# Side-chain replacements in a minibinder against a DUF4760 protein

The target was a DUF4760 domain-containing protein from Betaproteobacteria.

Target sequence: MTRPEWIQSAGYVIAAVVAAFSIFSYFYTQKKQRSLDIVKFSLDQHRRLFDDEVLFEILNLIDSEDTEQRKLAAPSMGNKKRKLITFFEEMVLLVRAGYMSEDFALYMFGYYAMQARNNQHFMTDISTDHADFGIFFDFAEQYDQKKEVIKVSRVGITP

Starting binder sequence: DESLLEYARDNKAYYRRKFERLREEILERRRRNRGDPDAVRDADRELARLERRRGRNRRILEGIIAVLEEQEAAEAQ

All structures and outcomes described here were computed, and none was measured experimentally.

(1) The first variant introduced R49M into the starting design, the initial baseline. In binder helix 2, R49 had rested against target D63 and S64. Binding was predicted to persist essentially unchanged. Methionine kept only the D63 contact, suggesting that a positive charge was dispensable here.

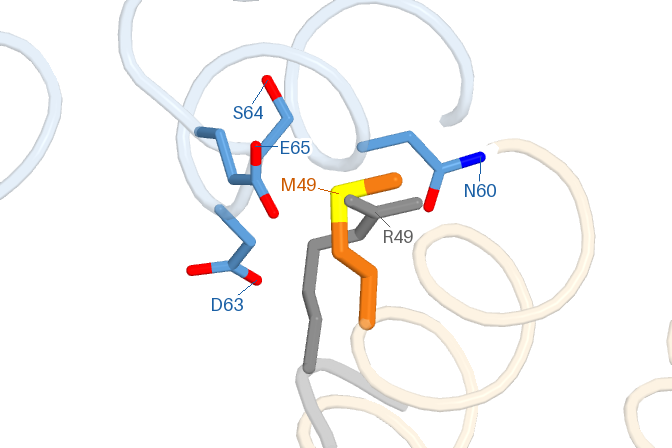
R49M, with the old side chain in gray, the new one in orange, and target N60, D63, S64 and E65 in blue. These views use one predicted model apiece and draw its polar contacts as dashes; only those that persist from model to model count as bonds in the text.

(2) Y7H+R49S altered that arginine together with Y7 in helix 1, which had touched target L43 and hydrogen-bonded to D44. The pair was predicted to be detrimental to binding. The binder could not be placed reliably on the target, so no contacts were available to explain the loss.

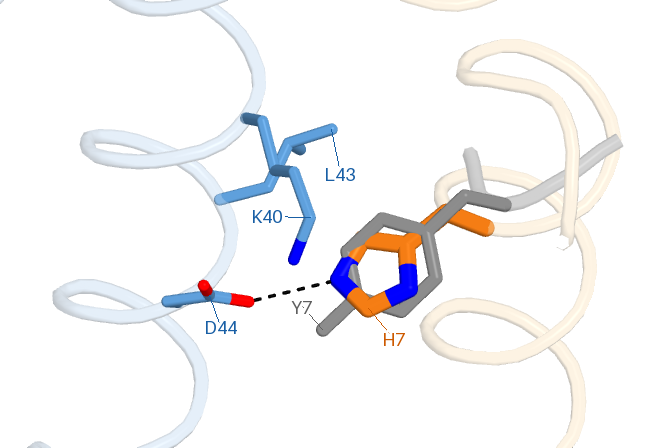
Y7H beside target K40, L43 and D44.

(3) N11Y+Q71L replaced a helix 1 asparagine hydrogen-bonded to target R47 and a helix 2 glutamine that grazed target R154. The computed verdict was no appreciable change. Y11 hydrogen-bonded to target H46 and the R47 backbone, and L71 leaned on R154. Binder Y15, however, lost its hydrogen bonds to H46, so gains and losses may have cancelled.

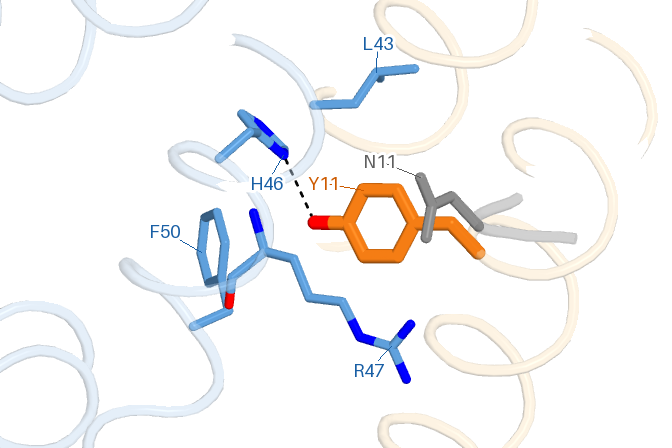
N11Y among target L43, H46, R47 and F50.

(4) R53Q changed a helix 2 arginine that had formed a hydrogen bond with target N60 and a salt bridge with D63. Predicted affinity rose greatly, and this variant became the baseline. Q53 hydrogen-bonded to both residues, while binder R49 gained a hydrogen bond to N60 and binder K18 one to the backbone of target F50. The shorter, neutral amide probably satisfied these polar partners while letting its neighbours settle against the target.

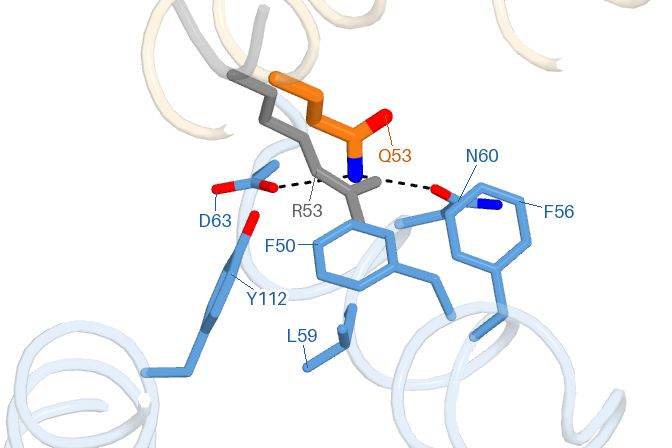
R53Q with target F50, F56, N60 and D63.

(5) Y7H+F19Y modified helix 1, where Y7 had contacted target K40, L43 and D44, and F19 had lain against target F50. The variant won on predicted binding and became the baseline. H7 preserved the hydrogen bond to D44, Y19 only skimmed target F50 and F56, and binder N11 gained hydrogen bonds to target R47 and the L43 backbone. The helix may have seated better, although neither replacement could be credited alone.

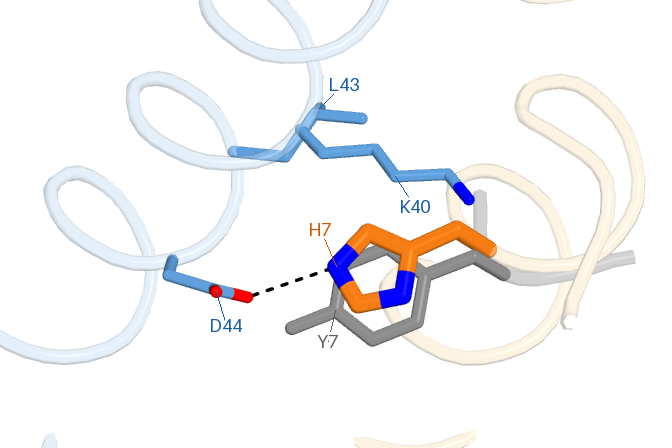
Y7H facing target K40, L43 and D44.

(6) R56L+R59V removed two helix 2 arginines, the first lying on target Y111 and the second hydrogen-bonded through its backbone to target Y107. With both applied, binding was expected to weaken. L56 touched target Y111 and Y112, and V59 kept the backbone bond, though binder K18 lost its packing against target F50. These contacts did not clearly explain the decline.

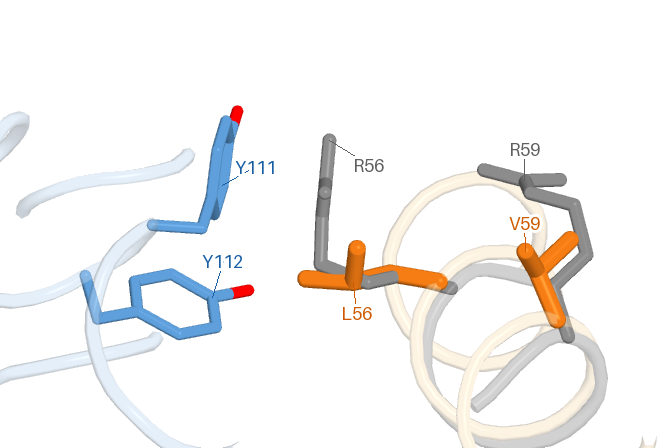
R56L+R59V near target Y111 and Y112.

(7) N11T replaced the asparagine that now hydrogen-bonded to target R47 and the L43 backbone. It was predicted to be neutral for binding. T11 merely brushed L43, while binder K18 gained a salt bridge to target D51. Either the lost hydrogen bonds contributed little or the new bridge offset them.

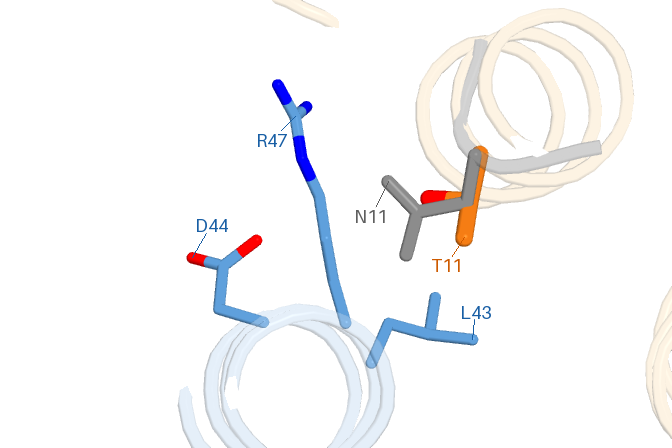
N11T alongside target L43, D44 and R47.

(8) In Y19D+N57S, the helix 1 tyrosine had lightly touched target F50 and F56, and the helix 2 asparagine had rested on target H46 and F50. The computed verdict was severe impairment. D19 made no lasting contact, and S57 hydrogen-bonded to target Y112 instead. Uncovering F50 or placing a charge near this aromatic patch could have been responsible.

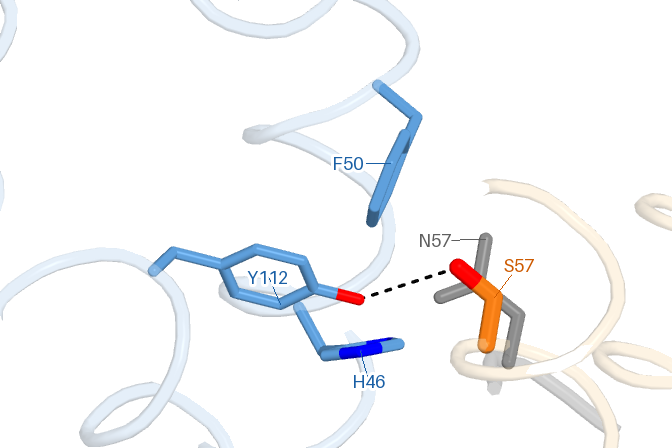
N57S with target H46, F50 and Y112.

(9) I64Y enlarged a helix 2 residue nestled against target F104, Y107 and M108. Predicted affinity fell relative to the baseline. Y64 kept F104 but exchanged the other two for target V39, L43 and I157, and binder N11 lost its bond to the L43 backbone. The ring was probably too bulky for the site that isoleucine had filled.

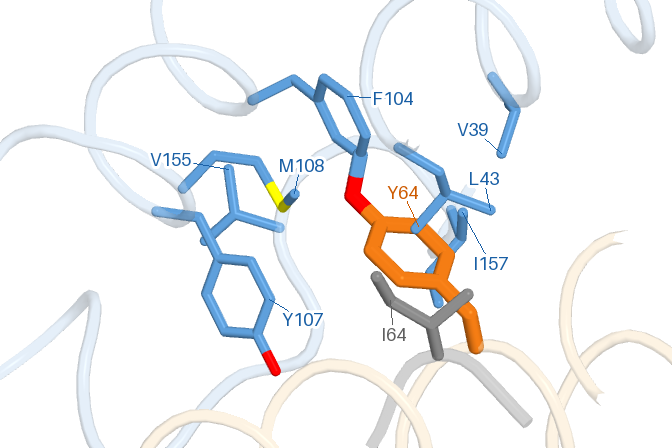
I64Y amid target V39, L43, F104, Y107, M108 and I157.

(10) H7L+N11K replaced two hydrogen-bonding residues of helix 1, the first paired with target D44 and the second with target L43 and R47. The variant lost heavily on predicted binding. L7 still touched target K40 and L43 but could not bond to D44. K11 formed a salt bridge with D44, yet lay close to the positive R47. The missing hydrogen bond, charge repulsion or both may have outweighed that bridge.

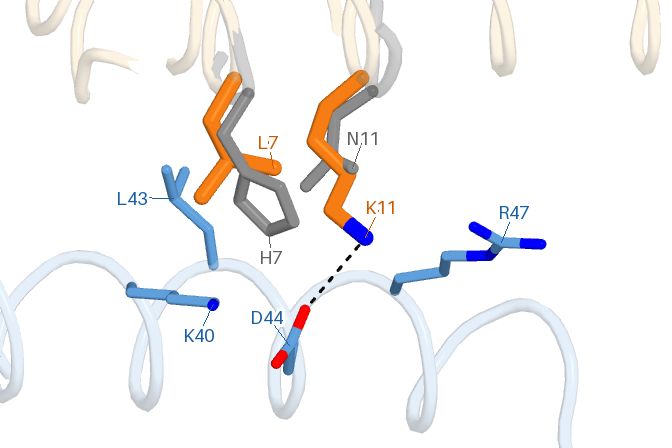
H7L+N11K opposite target K40, L43, D44 and R47.

(11) E2Y+L61R changed an N-terminal loop residue whose backbone bonded to target K40, and a helix 2 leucine in marginal contact with target L43 and H46. Binding was expected to weaken. Y2 had no stable partner, and R61 hydrogen-bonded to H46. Binder N11 lost both its hydrogen bonds to the target and Y15 its bond to the H46 backbone, suggesting that arginine disturbed an existing network.

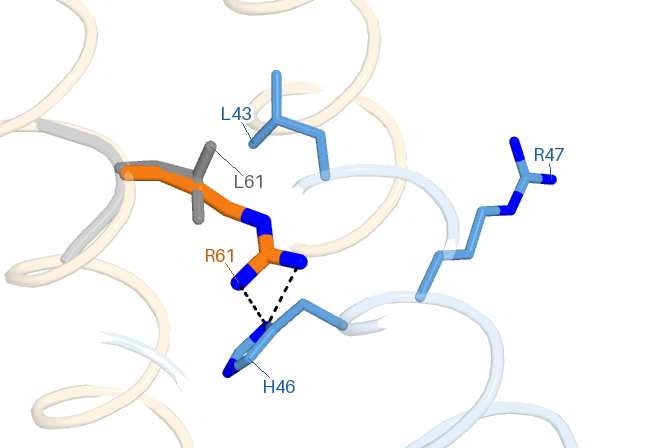
L61R next to target L43, H46 and R47.

(12) L4F+Q53M altered a helix 1 leucine lying on target L36, V39 and K40, and the glutamine that touched target F50 and bonded to N60 and D63. The pair was predicted to be strongly detrimental. F4 traded K40 for target S35, while M53 contacted target F50, F56, L59 and N60 without hydrogen bonds. Losing those bonds was a plausible cause, although F4 may have contributed.

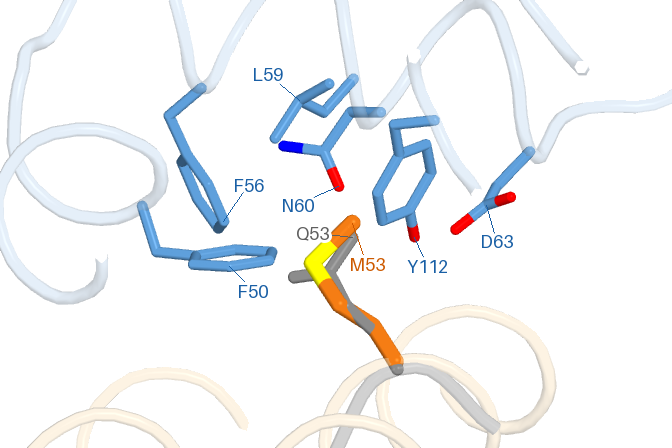
Q53M among target F50, F56, L59, N60 and D63.

(13) N11S shortened the asparagine bonded to target R47 and the L43 backbone. The computed verdict was essentially no change. S11 scarcely reached either residue, while binder Y15 gained contact with R47 and K18 bridged to target D51. As with threonine, the asparagine's hydrogen bonds appeared replaceable.

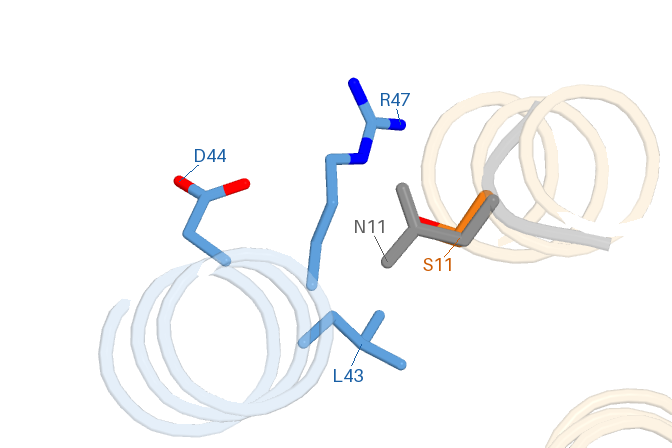
N11S near target L43, D44 and R47.

(14) R49Y+Q53F placed two rings in helix 2, where R49 had contacted target N60, D63 and S64, and Q53 target F50, N60 and D63. The variant lost to the baseline by a wide margin in predicted binding. Both rings found hydrophobic partners, including target F56, but neither hydrogen-bonded to N60 or D63, and binder D42 approached the like-charged target E68. Added packing apparently could not substitute for polar pairing.

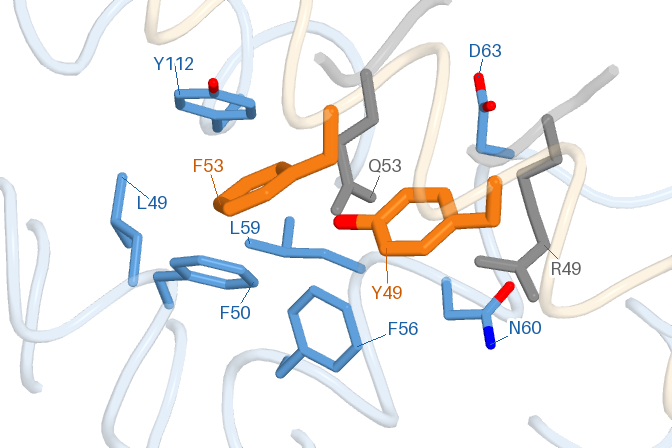
R49Y+Q53F with target L49, F50, F56, L59, N60, D63 and Y112.

(15) L4P+N11L changed the leucine on target L36, V39 and K40 and the asparagine bonded to target L43 and R47. Predicted affinity rose, and the variant became the baseline. P4 kept the same partners, and L11 lay against L43 and R47. Binder A8 also reached L43, and K18 bridged to target D51. Proline is often tolerated in a helix's first turn, and leucine may have suited L43 and the aliphatic stem of R47, but their contributions were not separated.

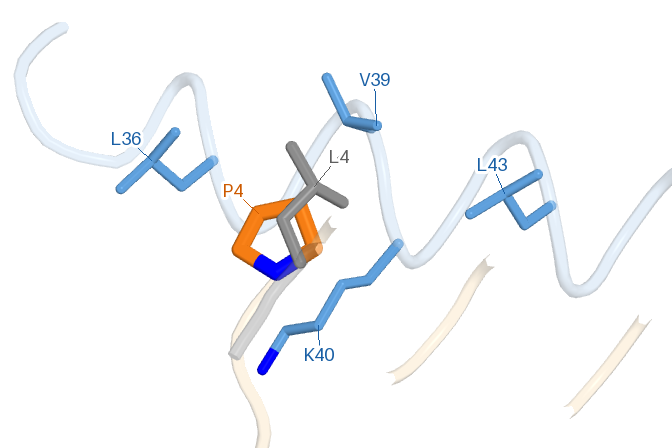
L4P against target L36, V39, K40 and L43.

(16) R49M was applied to this baseline, in which R49 touched target D63 and hydrogen-bonded to S64. Binding was predicted to remain about the same, and arginine was retained. M49 rested on target N60 and D63, again suggesting that packing sufficed here.

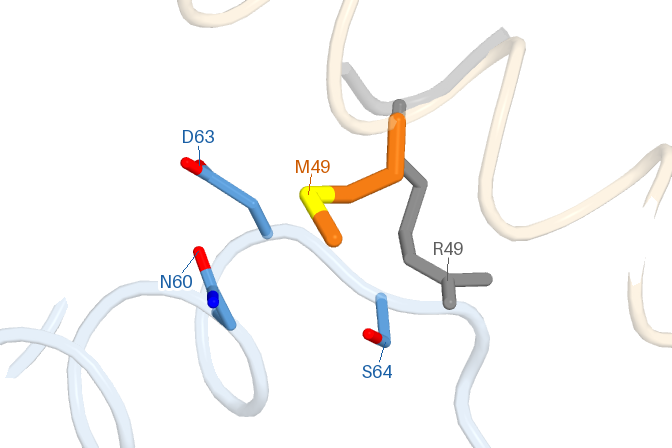
R49M beside target N60, D63 and S64.

The best design carried L4P+Y7H+N11L+F19Y+R53Q. Its interface was modelled with confidence, and its predicted binding was far better than that of the starting design.

Final binder sequence: DESPLEHARDLKAYYRRKYERLREEILERRRRNRGDPDAVRDADRELARLERQRGRNRRILEGIIAVLEEQEAAEAQ

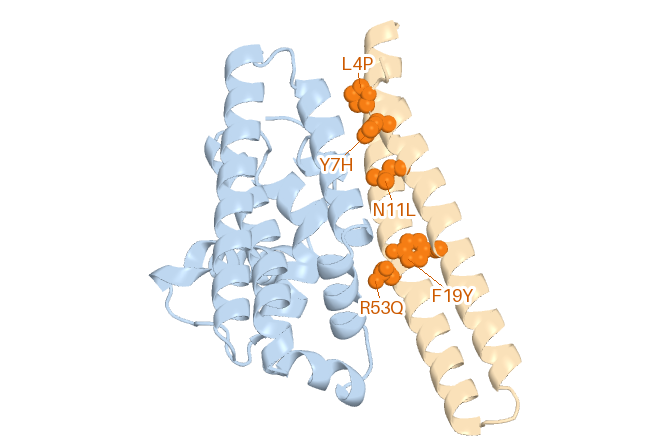
The final complex, with the target in pale blue, the binder in pale orange and the side chains that differ from the start as orange spheres.

The predictions most clearly favored glutamine at binder position 53, hydrogen-bonded to target N60 and D63. Arginine there was much poorer, as were the paired variants containing methionine or phenylalanine. Elsewhere in helix 2, they favored isoleucine over tyrosine at 64, against target F104, Y107 and M108, and accepted either arginine or methionine at 49.

In helix 1, the favored arrangement had a compact nonpolar residue at 4, a hydrogen-bonding partner for target D44 at 7, and leucine at the fairly tolerant position 11. Binder Y14, Y15 and K18 engaged the target surface from H46 to F56 but were never varied. On the less certain evidence of paired replacements, the predictions disfavored lysine at 11 beside target R47, aspartate at 19 with serine at 57, arginine at 61, and the joint removal of the arginines at 56 and 59.